Substitutions in a minibinder against a DUF3558 domain-containing protein

An arginine on one strand of the target meets both a glutamate and a phenylalanine of the binder, combining charge pairing and packing in one side chain. The target is a DUF3558 domain-containing protein from Micromonosporaceae, possibly a single domain of it, and the binder has 65 residues. All structures and binding outcomes here come from computation, and none is measured.

Target sequence: MATGLSLSPGNPYGVPRTTGTGDRRGRNEREVRVRGRLCLIGAGVLMLTGCGGEDASPTRVAVPAPPVVELPASTAGGACELLDYPTVEQDLGIRFDVAAASRLKQTYTCVFRTEAAHQPDLTLSVIDISMDAAGFKTDLVPGGGRSVSGLGKAAYQLTAAPADEHGATAEIGWLGTDGRAASLRYTLPTGQGRDAAEELVAGLVALAKKIDTSNL

Starting design: MRNEIIVSAEQKYFPRVKKLLGDGYEYYVKAHILFVKAASPEIAARAKQDVENALGEDADVRLLQ

Predicted complex (target, then binder):
Amino acid sequence: MATGLSLSPGNPYGVPRTTGTGDRRGRNEREVRVRGRLCLIGAGVLMLTGCGGEDASPTRVAVPAPPVVELPASTAGGACELLDYPTVEQDLGIRFDVAAASRLKQTYTCVFRTEAAHQPDLTLSVIDISMDAAGFKTDLVPGGGRSVSGLGKAAYQLTAAPADEHGATAEIGWLGTDGRAASLRYTLPTGQGRDAAEELVAGLVALAKKIDTSNL
Amino acid sequence: MRNEIIVSAEQKYFPRVKKLLGDGYEYYVKAHILFVKAASPEIAARAKQDVENALGEDADVRLLQ
């Protein structure tokens, strides 16, 4: 019931949630299709010029692409220093390439996503206040959270059904040995349901075990 | 260059940013971050300046690199 009234107000400790606007895909365009499926034809397969397609000639001078150095997630600062793109890929199977950090009061948040789309995203939050396991269990474990062993001083997992603007979510929350509470929440794109979120839980637990909140 | 900016602020400011910048951008809110994708890097740079001018210390705005 965490969502219920927000009793678990993560507010002071975390962000409740409003999340992205569903849609996304604009339509790309790449629309590659010109519609129509084209008939297949072969005919005209290569029209002459066609082959000469417009620029059949390879140009050169291509300017050699400048060496683009991909910046690590840690350059965003804050909670983004606690995790990096390859580690996320190892445990969750997706390589994100954007990380954005924010801080509100004592809660530090990092959002990972790809440049191409706002979802899926992985959001890490860490509350920079020391608490004990009893406070964590009373104030931060949401209703419906199931206990997770072997992670921090106390931990839970939770999945939630899709909402109008995003798909299902999977969340792991834990209390680090340093007393900081943290959570990882993976938000799936619209159209993906709770069983997909359940499949993410083991990877999220593995990833959470690699995050050292004392490095915040 | 990239054509997106990241606005970090309390969520109550995000509707004002959307009203300031208007249509022509794609917006996404997550946590205390508003992502704003513009049609080109030059438009993103201008949007960053406009948001900084409007919100001042209430927001931190960065171009996504």
């Amino acid at each position: 019931m965490a969502t219920g009234l927000s009793l678990s107000p993560g507010n002071p400790y975390g962000v409740p949630r409003t999340t992205g606007t569903g849609d996304r895909r604009g339509r790309n365009e790449r629309e590659v299709r010109v519609r129509g499926r084209l008939c297949l034809i072969g005919a005209g397969v290569l029209m002459l010029t066609g082959c000469g397609g417009e620029d059949a000639s390879p140009t050169r001078v291509a300017v050699p692409a400048p060496p683009v150095v991909e910046l690590p997630a840690s350059t965003a600062g804050g909670a983004c220093e606690l995790l990096d793109y390859p580690t996320v890929e190892q445990d969750l199977g997706i390589r994100f390439d954007v990380a954005a950090a924010s801080r509100l009061k004592q809660t530090y948040t990092c959002v990972f996503r790809t440049e191409a789309a706002h979802q899926p995203d992985l959001t890490l939050s860490v509350i920079d206040i020391s608490m004990d396991a009893a406070g964590f269990k009373t104030d931060l474990v949401p209703g419906g959270g199931r206990s997770v062993s072997g992670l921090g001083k106390a931990a839970y997992q939770l999945t939630a059904a899709p909402a109008d603007e995003h798909g299902a979510t999977a969340e792991i929350g834990w209390l680090g040995t340093d007393g900081r509470a943290a959570s990882l929440r993976y938000t799936l794109p619209t159209g993906q349901g709770r069983d997909a979120a359940e499949e993410l839980v083991a990877g999220l637990v593995a990833l959470a075990k690699k995050i050292d909140t004392s490095n915040l | 260059m990239r054509n997106e900016i990241i606005v970090s602020a309390e969520q109550k400011y995000f509707p004002r940013v959307k009203k300031l910048l208007g249509d022509g951008y794609e917006y996404y809110v997550k946590a205390h971050i508003l992502f704003v994708k513009a049609a080109s890097p030059e438009i993103a740079a201008r949007a960053k300046q406009d948001v900084e001018n409007a919100l001042g210390e209430d927001a931190d705005v960065r171009l996504l690199q």

That arginine, target R113, belongs to a site made largely of strands, along with nonpolar A100 and V111 and acidic D121. Each design modifies the working design, the best so far, and is compared with it. Substituted positions always belong to the binder.

1. The binder carrying R to N at position 2 is predicted to underperform the starting design. In a binder loop, R2 lies against target E115 and forms a salt bridge with it, while the shorter, neutral N2 holds no lasting contact. The pose shifts and binder M1 settles against that glutamate, apparently without making up for the lost charge pair. R2 stays.

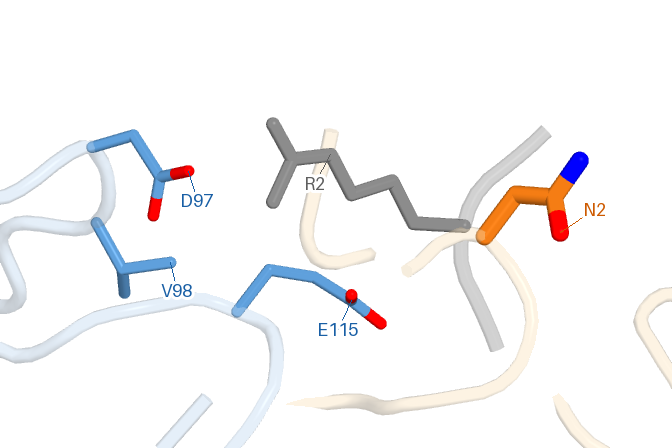
R to N at position 2, with the old side chain in gray, the new one in orange, and target D97, V98 and E115 in blue. In every panel, a dashed line is a polar contact in that particular model; a bond that most other predictions lack is treated as absent in the text.

2. Together, H to S at position 32 and I to W at position 33 greatly destabilize the modelled complex. Beforehand, loop residue H32 touches target L104 and hydrogen-bonds through its backbone to target S102, while I33, on strand 3, rests on target A100, A101, S102 and V111. The variant cannot be placed reliably. Tryptophan may be too bulky here, but the two effects are not separated. Both substitutions are dropped.

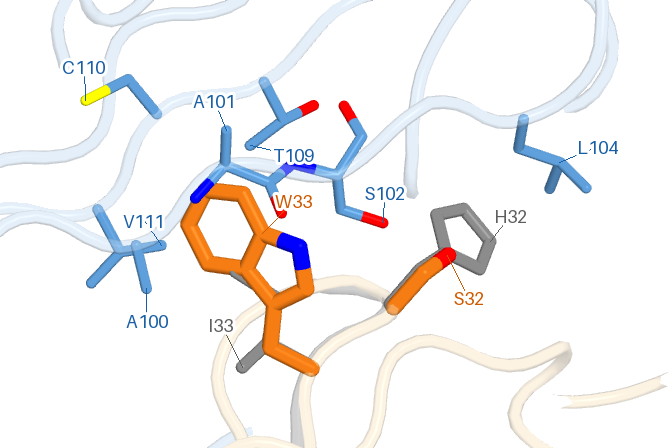
H to S at position 32 and I to W at position 33, laid onto the earlier pose near target A100, S102, L104 and V111.

3. With the working design as the baseline, F to P at position 35 sharply lowers predicted affinity. F35, on strand 3, covers target A100, V111 and R113, and the proline variant has no dependable pose. Proline removes the aromatic surface and a backbone hydrogen-bond donor, so both packing and strand structure may suffer. F35 stays.

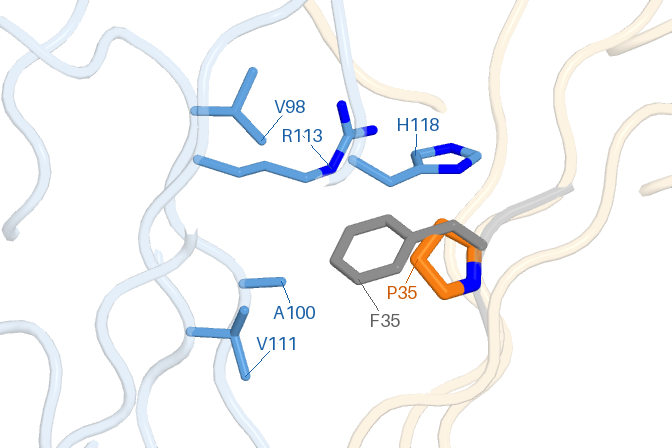
F to P at position 35, laid onto the earlier pose near target A100, V111 and R113.

4. Y to H at position 28 strengthens predicted binding. On strand 2, Y28 leans on target H118 and hydrogen-bonds to target D121. H28 keeps only the first contact, and the binder adopts a different pose. Losing a hydrogen bond does not explain a gain, though the smaller ring may allow a better overall fit. This becomes the working design.

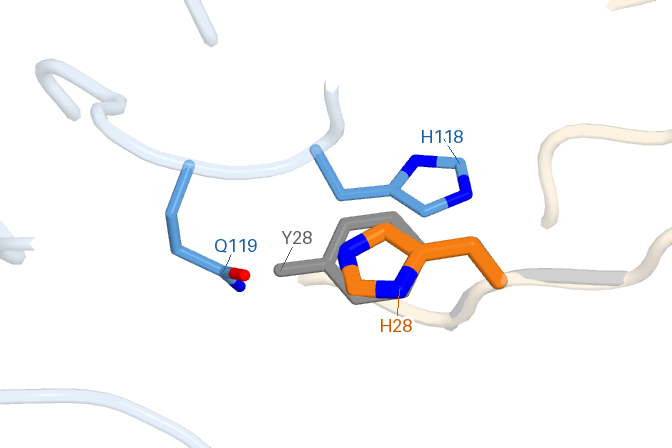
Y to H at position 28 beside target H118 and Q119, with the old binder laid onto the new pose.

5. The design carrying L to Y at position 63 outperforms the working design in predicted binding. Neither side chain, on strand 4, stays in contact with the target. The pose shifts and binder Q65 gains a hydrogen bond to target T75, so the benefit may be indirect. Y63 is carried forward.

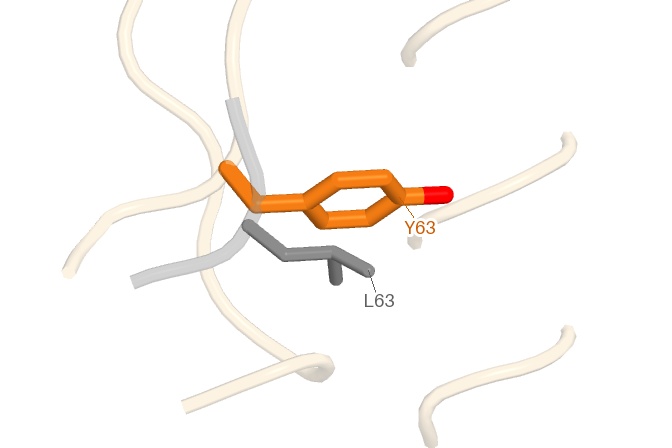
L to Y at position 63, with no target residue near enough to draw.

6. Combining I to T at position 6 with E to D at position 26 stabilizes the modelled complex. On strand 1, I6 rests on target A100, which T6 only grazes. On strand 2, E26 has no persistent contact at this stage, whereas D26 hydrogen-bonds to target H118. The pose shifts, and binder Q65 loses its bond to target T75. The shorter acid may present its carboxylate better, but neither substitution can be credited alone. Both are carried forward.

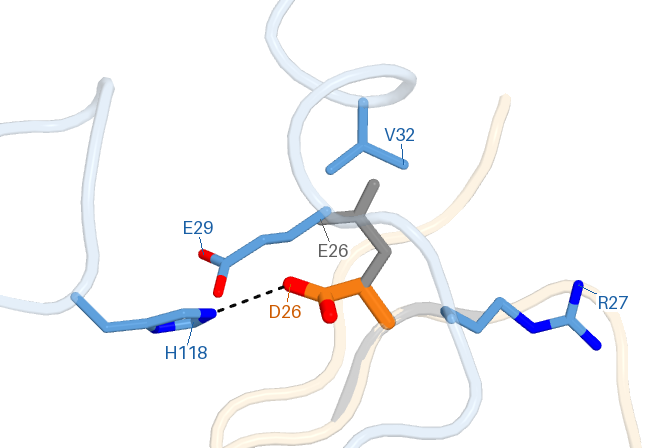
E to D at position 26 near target R27, E29, V32 and H118, with the old binder laid onto the new pose.

7. Relative to the working design, D to E at position 26 with K to A at position 30 lowers predicted affinity. In a shifted pose, E26 still touches target H118 but trades the hydrogen bond for packing and a salt bridge with target R24. K30, also on strand 2, lies against target V111 and D121, pairs its charge with the latter and hydrogen-bonds to target T187. A30 reaches only target V111. Losing the lysine's polar network is a plausible cause, though it is not isolated. Neither substitution is kept.

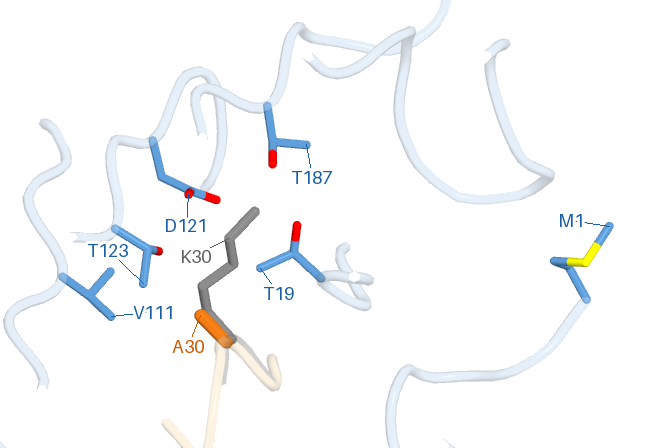
K to A at position 30, with target V111, D121, T123 and T187.

8. H to I at position 32 greatly weakens predicted binding. In the working design, this loop histidine touches target P16 and L104. Isoleucine, in a shifted pose, meets target S102, R103 and L104. It still packs, so the contacts do not account for the size of the loss; perhaps a branched aliphatic side chain suits the loop less well than a flat, polar ring. H32 stays.

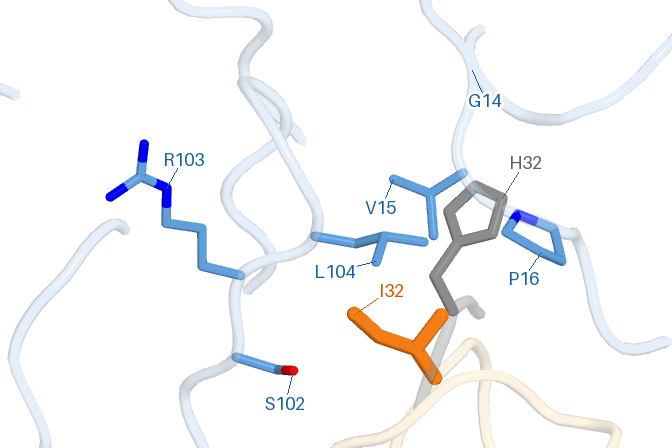
H to I at position 32, with target P16, S102, R103 and L104.

9. The binder carrying D to L at position 26 is expected to underperform the working design. Leucine cannot replace the aspartate's hydrogen bond to target H118 and finds no steady partner. As the pose shifts, binder S8 gains a hydrogen bond to target S102, but binder E4 approaches the like-charged target E115. The lost bond and this repulsion may both contribute. D26 stays.

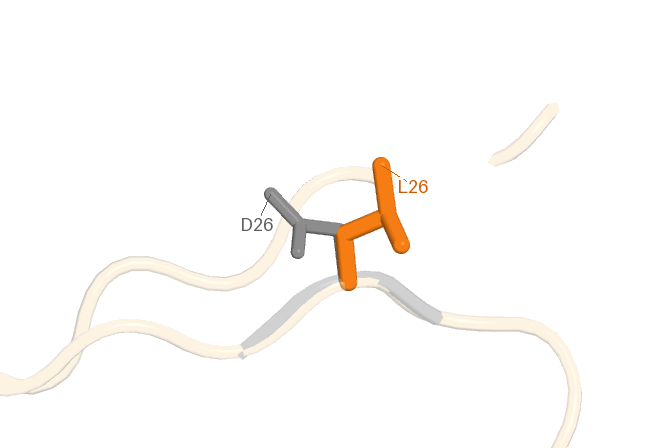
D to L at position 26, with the old binder laid onto the new pose and no target residue near enough to draw.

10. R to M at position 2 leaves the modelled complex about as stable as before. In the working design, R2 no longer engages target E115, and M2 is likewise free of lasting contacts. Unlike in design 1, there is no salt bridge to lose, which may explain the tolerance. The pose shifts and binder E10 leaves target L104 at little apparent cost. The substitution is not kept.

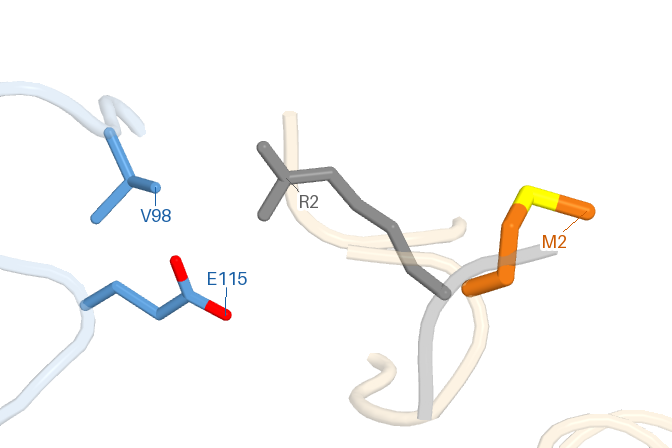
R to M at position 2, with target V98 and E115.

11. Against the same baseline, R to N at position 2 with E to Q at position 10 lowers computed affinity. Neither residue at position 2 holds on to the target, and Q10 touches target L104 from its loop as E10 does. The pose shifts and binder I33 loses target V111. That lost packing may matter, but it cannot be assigned to either substitution. Both are dropped.

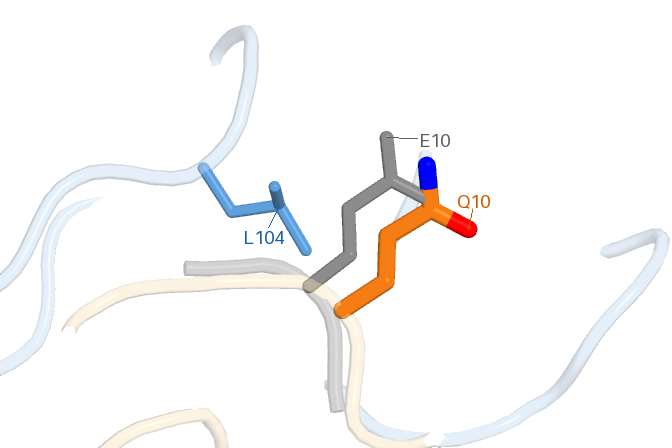
E to Q at position 10, with target L104.

12. S to R at position 8 severely weakens predicted binding. On strand 1, S8 hydrogen-bonds to the backbone of target A101 and sits against target S102. No reliable pose emerges for the variant. A spot this close to the target's backbone probably lacks room for arginine. S8 stays.

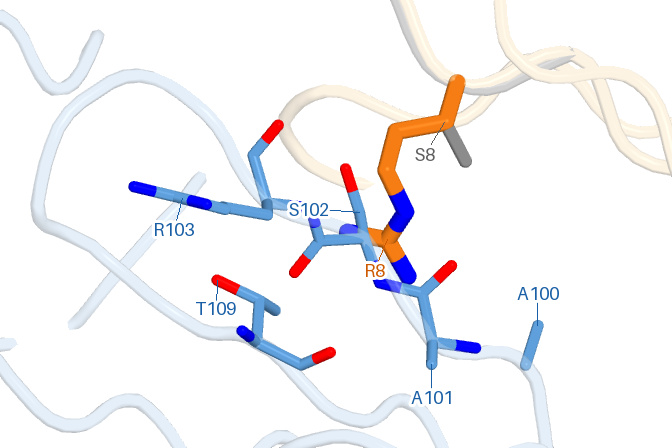
S to R at position 8, laid onto the earlier pose near target A101, S102 and R103.

13. The design carrying L to F at position 55 roughly matches the working design in predicted binding. This helix 2 position has no regular target contact with either side chain. The pose shifts and binder E10 again parts from target L104 without a clear penalty. L55 stays.

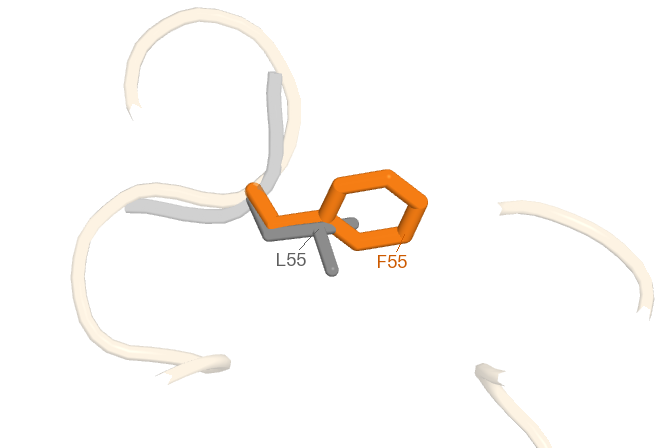
L to F at position 55, with no target residue near enough to draw.

14. A to E at position 39 leaves the predicted stability of the complex essentially unchanged. Neither loop residue engages the target consistently, which may be why the added charge matters little. The pose shifts and binder H32 loses target P16, suggesting that this contact alone does not explain design 8. A39 stays.

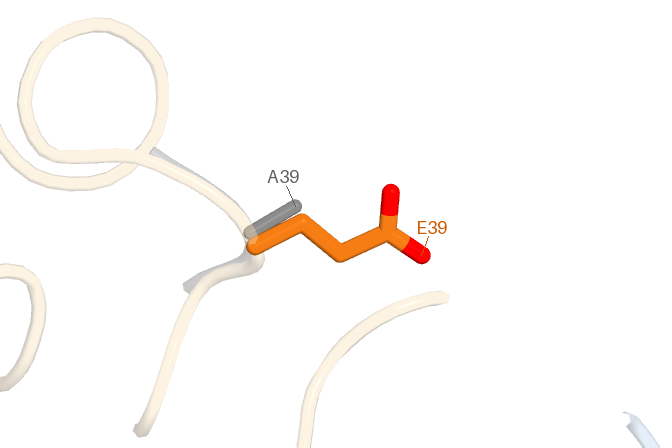
A to E at position 39, with no target residue near enough to draw.

15. Compared with the working design, F to R at position 35 greatly lowers predicted affinity. The ring that covers target A100, V111 and R113 is gone, and the variant cannot be positioned with confidence. Arginine would bring positive charge to a nonpolar patch beside another arginine. Together with design 3, this suggests that the phenylalanine's packing is important. F35 stays.

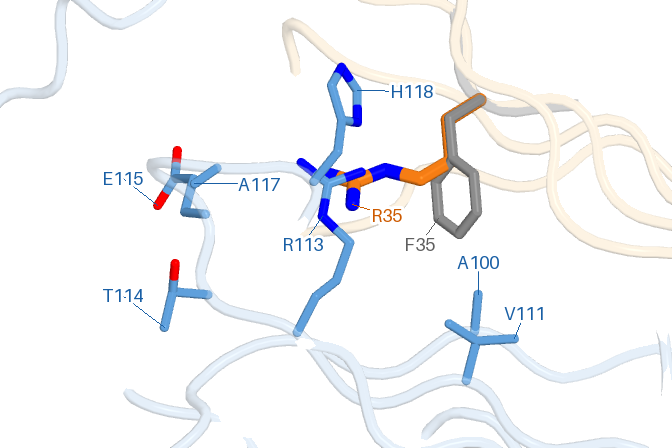
F to R at position 35, laid onto the earlier pose near target A100, V111 and R113.

The best of the series is design 6, which carries I to T at position 6, E to D at position 26, Y to H at position 28 and L to Y at position 63. It is predicted to bind far better than the start, and its interface is modelled with confidence.

Final design: MRNEITVSAEQKYFPRVKKLLGDGYDYHVKAHILFVKAASPEIAARAKQDVENALGEDADVRYLQ

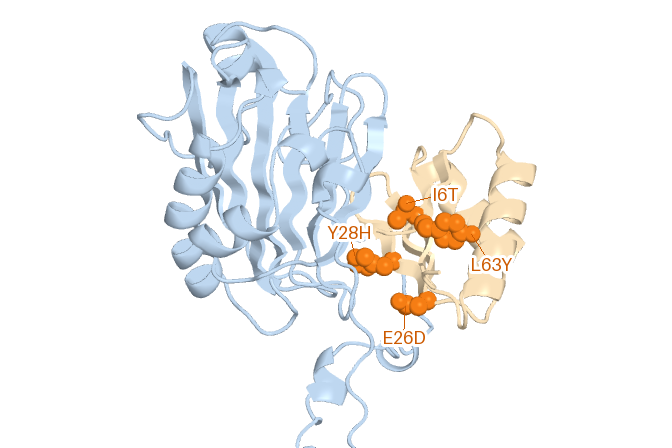
The whole final complex, with the target in pale blue, the binder in pale orange and the side chains that differ from the start as orange spheres.

For this target, the predictions favor a nonpolar center, with binder I33 and F35 over target A100 and V111. Around it they favor small, polar S8 against the backbone of target A101, H32 beside target L104, and D26 and H28 at target H118. Binder K30 links to target D121 and T187, although it, like I33, is only changed alongside another position. Binder E4 pairs with target R113 but is never varied. Tyrosine is preferred to leucine at position 63 despite lacking a steady contact, while positions 39 and 55 tolerate the substitutions tried. The predictions disfavor proline or arginine at 35, arginine at 8, isoleucine at 32 and leucine at 26, as well as serine at 32 combined with tryptophan at 33.